# Shaping a nanobody against an SCP2 domain

The surface this nanobody covers on its target, an SCP2 domain-containing protein from Desulfuromonadia, has three parts: a largely hydrophobic helical patch, a stretch of strands, and loops rich in polar and charged residues. All structures and outcomes here are computed predictions, and none is a laboratory measurement.

Target sequence: MVEKIFATLEQHYQPGCVNEPVTFYFSIGAVKRTVFLQKDACRVELGRTVAEADCVCKMEENFFLKIWNDGYRPGLKDFLSGAIKSNDPQRLKLFLAAFGKGE

Starting nanobody: EVQLVESGGGLVQAGGSLRLSCAASGSIYRNTVRRWYRQAPGKQRELVASIGSRGFTIYVDSVKGRFTISRDNAENTLYLQMNSLKPEDTAVYYCWDLPFDEEFPEYWGQGTQVTVSS

Structure prediction before any mutation:
Amino acid sequence: MVEKIFATLEQHYQPGCVNEPVTFYFSIGAVKRTVFLQKDACRVELGRTVAEADCVCKMEENFFLKIWNDGYRPGLKDFLSGAIKSNDPQRLKLFLAAFGKGE
Amino acid sequence: EVQLVESGGGLVQAGGSLRLSCAASGSIYRNTVRRWYRQAPGKQRELVASIGSRGFTIYVDSVKGRFTISRDNAENTLYLQMNSLKPEDTAVYYCWDLPFDEEFPEYWGQGTQVTVSS
Repeated sequence: MVEKIFATLEQHYQPGCVNEPVTFYFSIGAVKRTVFLQKDACRVELGRTVAEADCVCKMEENFFLKIWNDGYRPGLKDFLSGAIKSNDPQRLKLFLAAFGKGE
Repeated sequence: EVQLVESGGGLVQAGGSLRLSCAASGSIYRNTVRRWYRQAPGKQRELVASIGSRGFTIYVDSVKGRFTISRDNAENTLYLQMNSLKPEDTAVYYCWDLPFDEEFPEYWGQGTQVTVSS
């Protein structure tokens, strides 16, 4: 479940993946989370707690689980169809790598 | 709410160039995805190019190397530089904006005609 993944996310952060603070906003079905990555720490907040995160990702729960559990990586067709909406797909790759989901 | 106004279309001979502009106004978000689409007579609207707020770009194969999408965030303007134009590029070109507001609304411009003569 997506809610459980974000609830334990801080415990799985790999420090050193970012040199400057980066903020993410995830809208995954009903699950809304703001994630702050810093060099040495990760913090997760419920809902949208910043006006404009550096990277925003919107998708349904099953699509996120394909990425997180199954290693699926969004391609052009997914952005065109709207299965995933993001302003910065490269930062989504950074996020995944920061939690051991990199390729 | 966002309003999009395209300009720069026109008639040009094959091999020529045009630069399209799309001015955005209203409730402007910095974290947006912006795109150019086009629709030729009798065809479905198709993607031409897409650019994210951090400069990530996508081009369809038919325009790669000939078209360049760019954005000026300070002026809230999207551009499409079209070089080496072909008659097959003849279409109405549309500006598209997806601000990452909570509702993720999509906005369209009214379109600008590009006609490439042989």

Residues are numbered sequentially along each chain, with no antibody scheme. The nanobody's binding loops are CDR1, CDR2 and CDR3. Each mutant is made from the running best, initially the starting design, and compared with it. All changes are in the binder.

## 1. I58→V

With I58→V in CDR2, the mutant ranks about the same and is set aside. Isoleucine packs against the target's helical L76, while valine touches both L76 and L80. Either branched hydrophobic side chain appears to suit these leucines.

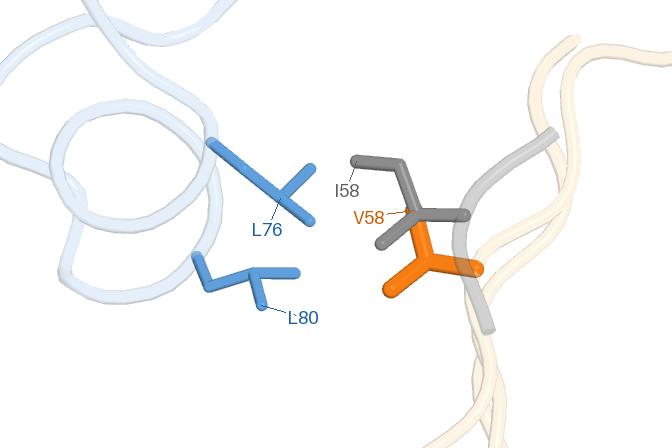
I58→V beside target L76 and L80, with the old side chain gray, the new one orange and target residues blue. The close-ups each come from a single predicted structure, whose polar contacts are dashed; the text counts only contacts that most of the models share.

## 2. D101→N

D101→N in CDR3 leaves the ranking essentially unchanged and is not kept. Both side chains only graze the target's R48, so the aspartate's charge probably contributes little. A new salt bridge between binder R30 and target E52 brings no evident gain.

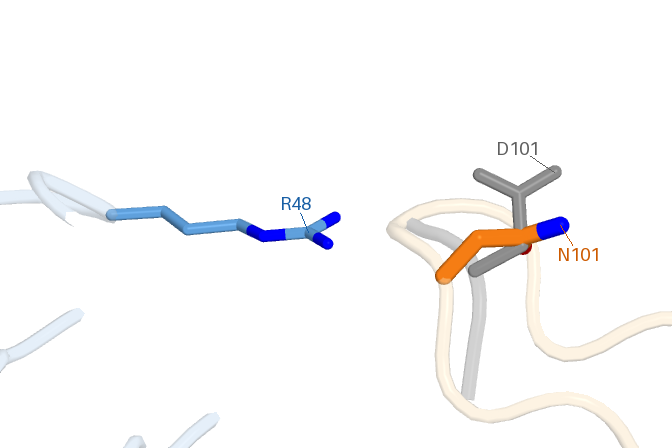
D101→N with target R48.

## 3. F100→V

F100→V, also in CDR3, ranks level with the running best, which stays. Phenylalanine lies against target V56, K85, S86 and N87 and makes a backbone hydrogen bond to R48. Valine retains only the packing with V56 and N87. Binder D101 gains a salt bridge to target R48, which may offset the loss.

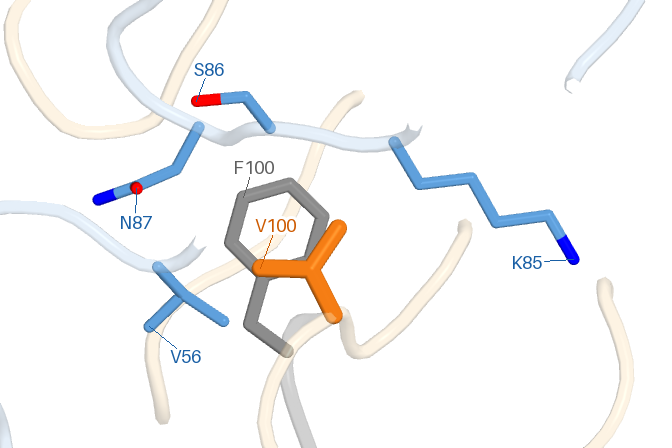
F100→V among target V56, K85, S86 and N87.

## 4. F56→L and I58→L

Together, the CDR2 changes F56→L and I58→L rank lower and are dropped. The original residues rest on target P89 and L76, respectively, but the mutant has no reliably predicted placement. Leucine preserves hydrophobicity, so shape may matter here, though neither change can be blamed individually.

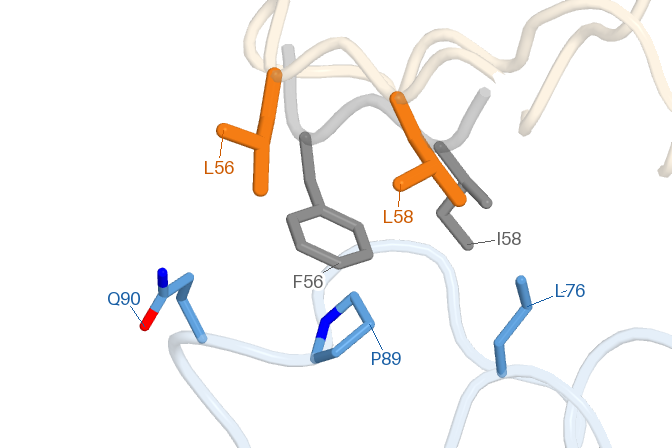
F56→L and I58→L near target L76, P89 and Q90.

## 5. N31→D

N31→D in CDR1 ranks higher and becomes the running best. Asparagine hydrogen-bonds with target E52, A53 and N87, whereas aspartate holds on only to N87. Elsewhere, binder E106 gains a salt bridge to target K85, and binder R54 is no longer close to the like-charged target R91. The benefit may come from these indirect shifts, since position 31 itself loses contacts.

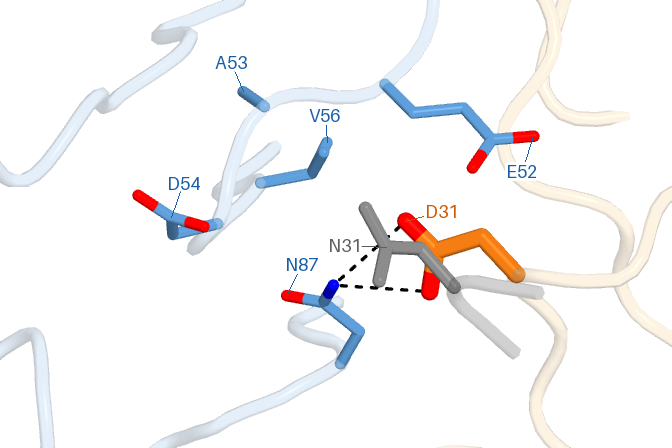
N31→D with target E52, A53, D54, V56 and N87.

## 6. R30→S, G52→F and I58→V

Combining R30→S in CDR1 with G52→F and I58→V in CDR2 ranks far higher, and all three are carried forward.

Glycine 52 has no side chain and makes no steady contact. Phenylalanine reaches target F79, L80, N87 and P89, laying a broad ring against a mostly nonpolar patch. Next door, binder S53 gains hydrogen bonds to the backbone of target N87. S30 only brushes target E52, where arginine had no steady contact, and V58 retains target L76 but loses L80. The new ring is the likeliest contributor, although this mutant does not isolate it.

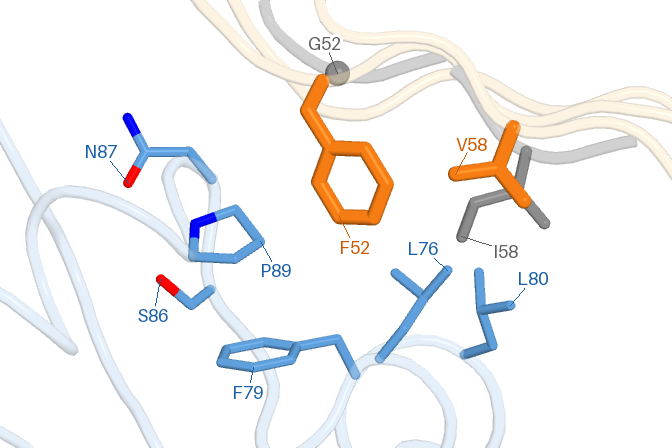
G52→F and I58→V against target L76, F79, L80, S86, N87 and P89.

## 7. Y29→Q, L98→Y and F100→D

The mutant carrying Y29→Q in CDR1 and L98→Y and F100→D in CDR3 ranks far lower and is discarded. In the running best, Y29 contacts target R48 and E52, L98 leans on target K85, and F100 covers target V56 and N87. The mutant's position on the target is uncertain. A charge beside V56 could be costly, but the other changes may matter as much.

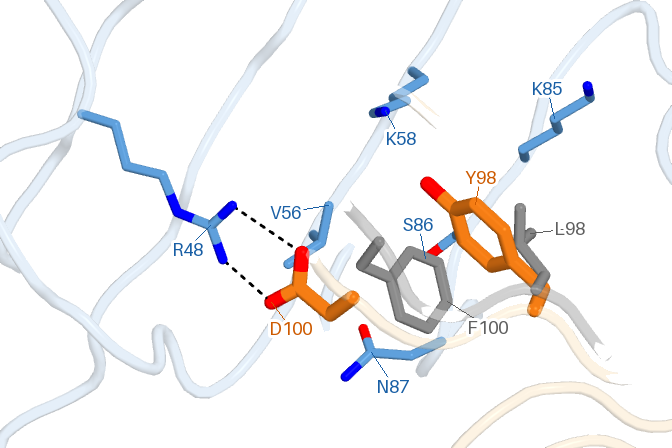
L98→Y and F100→D with target R48, V56, K58, K85, S86 and N87.

## 8. F52→M, F100→W and E106→D

F52→M in CDR2, joined by F100→W and E106→D in CDR3, also ranks much lower. No dependable arrangement emerges. Methionine replaces the ring on the target's helical patch, tryptophan needs more room near target V56, and aspartate shortens the side chain that pairs with target K85. Changes that look conservative can still be disruptive in combination.

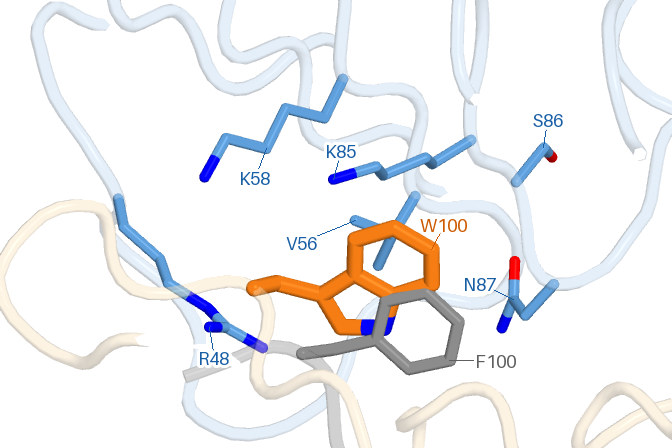
F100→W near target R48, V56, K58, K85, S86 and N87.

## 9. D101→N and P105→D

Pairing D101→N with P105→D in CDR3 ranks higher, making this the running best. Position 101 still only skims target R48, and position 105 has no steady contact before or after. Binder F104 gains packing on target S27, while binder E102 loses a hydrogen bond to target Y25. Replacing proline might let the loop settle differently, but the contacts do not clearly explain the gain.

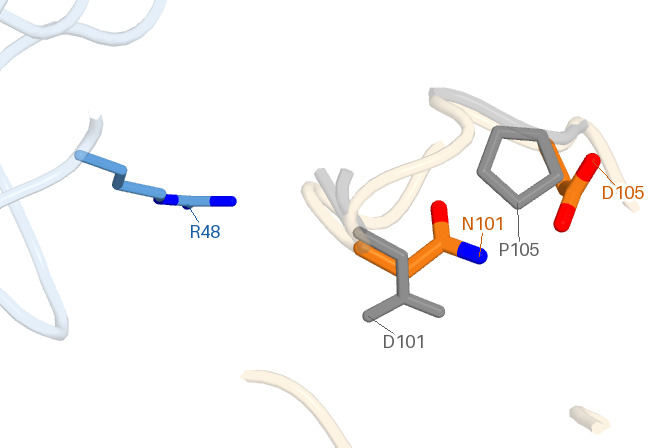
D101→N and P105→D, shown with target R48.

## 10. S50→F and F52→L

S50→F with F52→L in CDR2 ranks far lower, so the running best stands. Serine 50 scarcely reaches target L80, and its replacement packs on both L76 and L80. Leucine 52, however, keeps only target P89, losing F79, L80 and N87. Binder R35 and S53 also lose hydrogen bonds. A ring at 50 apparently cannot stand in for the one at 52.

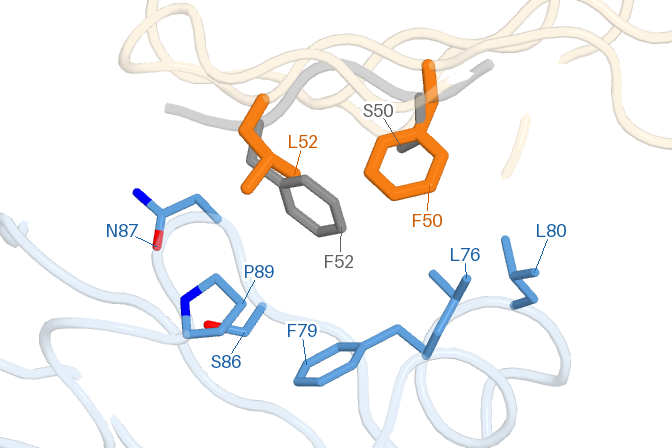
S50→F and F52→L beside target L76, F79, L80, S86, N87 and P89.

## 11. F52→N

On its own, F52→N in CDR2 ranks far lower. Asparagine hydrogen-bonds to the backbone of target N87 but gives up all the ring's packing. Binder R35 also loses its hydrogen bonds to the backbone of target F79 and L80. This single change shows the importance of position 52, and suggests that its ring helps seat neighboring residues too.

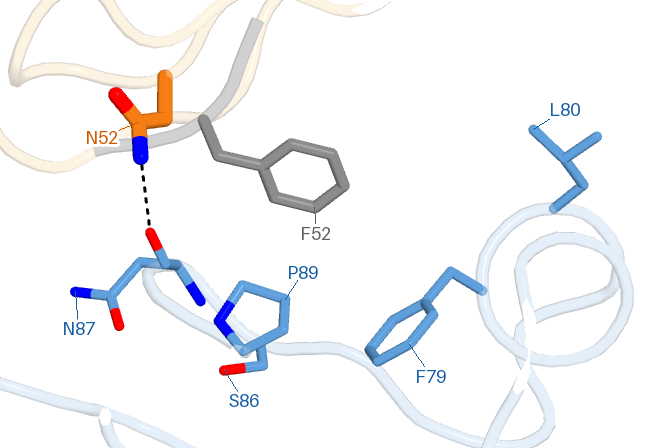
F52→N with target F79, L80, S86, N87 and P89.

## 12. F52→D, S53→R and N101→D

The ranking is much lower with F52→D and S53→R in CDR2 plus N101→D in CDR3. Aspartate 52 makes only glancing contact with target N87 and leaves the hydrophobic patch. Arginine 53 trades serine's bonds with target N87 for one to the backbone of target D54. D101 gains a backbone hydrogen bond to target R48. Losing the ring could be explanation enough, so the separate cost of R53 is unknown.

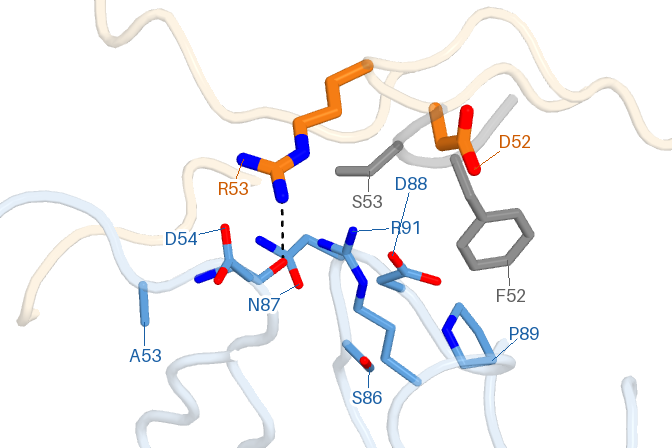
F52→D and S53→R among target A53, D54, S86, N87, D88, P89 and R91.

## 13. F100→E

F100→E in CDR3 ranks lower and is not adopted. Glutamate preserves the backbone hydrogen bond to target R48 and the packing on V56 and N87, but loses S86. Binder S53 also loses a hydrogen bond to target N87. Since valine was tolerated in an earlier design, the trouble is more plausibly a charge beside nonpolar target V56 than the missing ring.

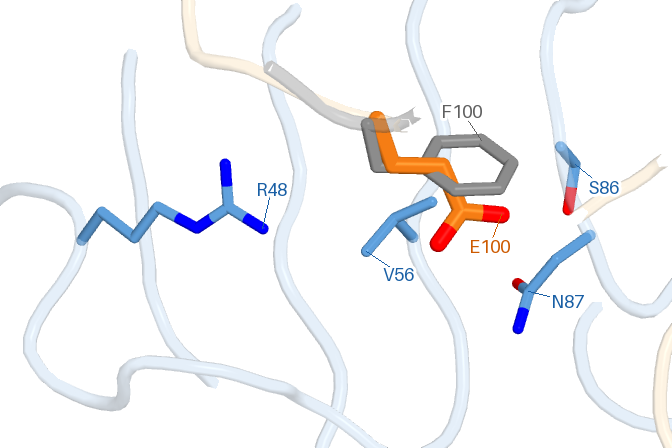
F100→E with target R48, V56, S86 and N87.

## 14. R35→I, F52→V and S53→N

R35→I in CDR1, with F52→V and S53→N in CDR2, ranks far below the running best. The prediction cannot place this mutant with confidence. Isoleucine cannot supply arginine's hydrogen bonds to the backbone of target F79 and L80, valine offers less surface than phenylalanine, and asparagine is bulkier than the serine fitted against target N87. Any of these could contribute.

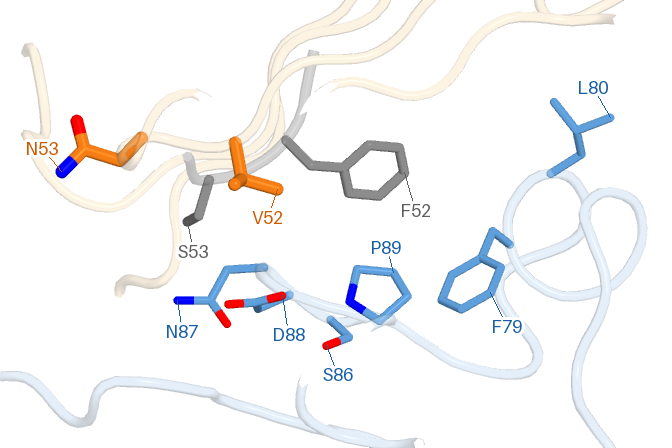
F52→V and S53→N near target F79, L80, S86, N87, D88 and P89.

## 15. R54→I, E102→Y and F104→Y

A mutant with R54→I in CDR2 and E102→Y and F104→Y in CDR3 ranks much lower. Its binding geometry is unresolved. Isoleucine cannot make R54's salt bridge to target D88. E102 hardly touches target R48, but F104 lies across target Y25, S27, V56, K58 and K85, where an added hydroxyl might not fit. These effects cannot be separated.

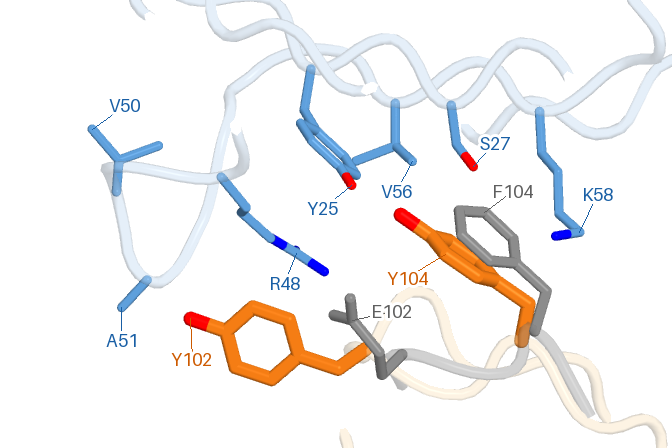
E102→Y and F104→Y with target Y25, S27, R48, V50, A51, V56 and K58.

## 16. S30→Y

S30→Y in CDR1 ranks far lower. Both serine and tyrosine hydrogen-bond to target E52, and the only loss is a hydrogen bond between binder S53 and target N87. The larger ring may be awkward here, but the contacts do not account for so large a drop.

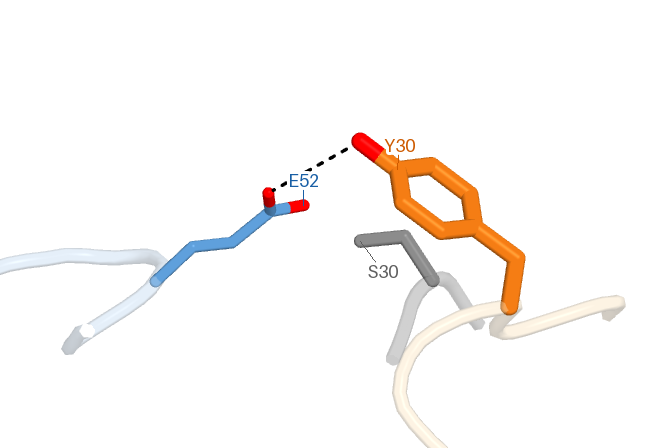
S30→Y beside target E52.

## 17. F56→H, F104→Q and E106→W

With F56→H in CDR2 and F104→Q and E106→W in CDR3, the design again ranks far lower. No trustworthy complex is predicted. Polar side chains replace the phenylalanines on target L76 and on the target's strands, while tryptophan cannot form the salt bridge to target K85. The loss probably reflects some mix of these mismatches.

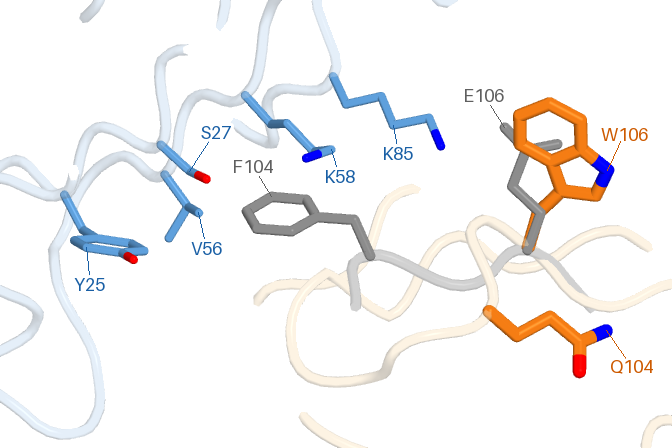
F104→Q and E106→W, laid onto the earlier design's pose, with target Y25, S27, V56, K58 and K85.

## 18. S30→T

S30→T in CDR1 ranks on a par with the running best, which is retained. Threonine makes a hydrogen bond to target E52, as serine does. Set beside the tyrosine result, this suggests room for an extra methyl group but not for a large ring.

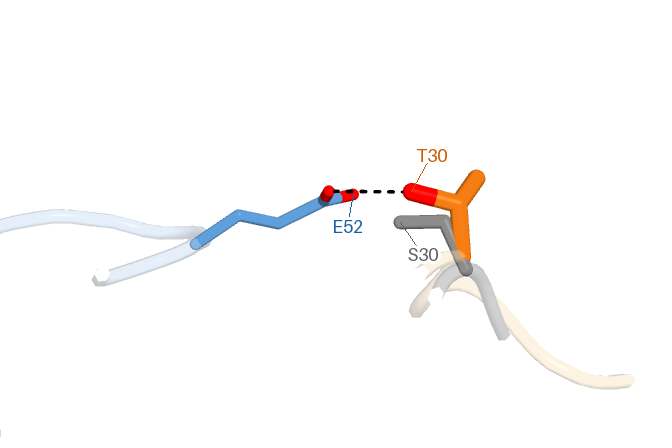
S30→T beside target E52.

## 19. R54→E

The charge reversal R54→E in CDR2 ranks far lower. Arginine forms a salt bridge with target D88 and packs against target R91 despite their shared charge. Glutamate loses both contacts and puts a negative charge near D88, without pairing with R91. D88 therefore seems to set the charge preference here.

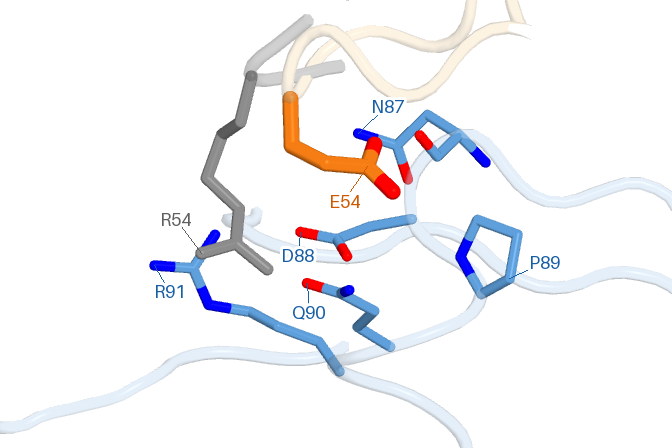
R54→E with target N87, D88, P89, Q90 and R91.

## What this target wants

The best design overall is mutant 9, which carries R30→S, N31→D, G52→F, I58→V, D101→N and P105→D. It ranks far higher than the start, and its interface is predicted with confidence.

Final sequence: EVQLVESGGGLVQAGGSLRLSCAASGSIYSDTVRRWYRQAPGKQRELVASIFSRGFTVYVDSVKGRFTISRDNAENTLYLQMNSLKPEDTAVYYCWDLPFNEEFDEYWGQGTQVTVSS

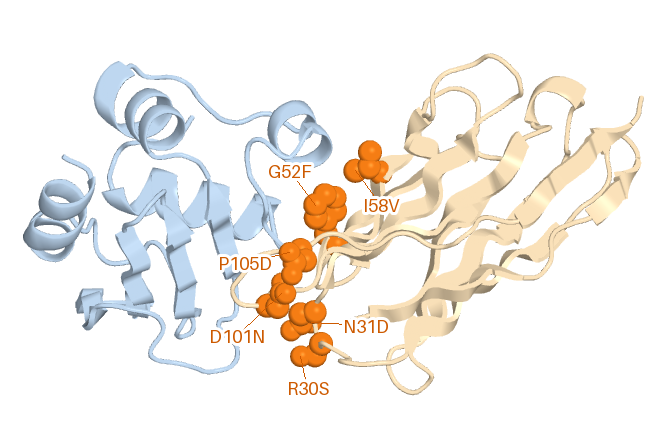
The final complex, with the target pale blue, the binder pale orange and side chains that differ from the start as orange spheres.

The predictions most clearly favor two CDR2 residues: phenylalanine at 52, covering target F79, L80, N87 and P89, and arginine at 54, paired with target D88. Every mutant that replaces either ranks far lower, including a single change at each.

They also favor a small hydroxyl side chain at binder position 30, facing target E52, and a hydrophobic one at 100, against target V56. Isoleucine or valine suits position 58, on target L76. Aspartate at 31 ranks above asparagine, although it ends up near the like-charged target E52.

Other binder residues support the modelled interface but are never changed alone. R35 bonds to the backbone of target F79 and L80, S53 bonds to target N87, and F56 and framework L47 cover the target's leucines. F104 spans the target's strands, while L98 and E106 meet target K85.

The predictions argue against a small polar residue at binder position 52, glutamate at 54 or 100, and tyrosine at 30. They also discourage trading broad hydrophobic packing for an isolated hydrogen bond.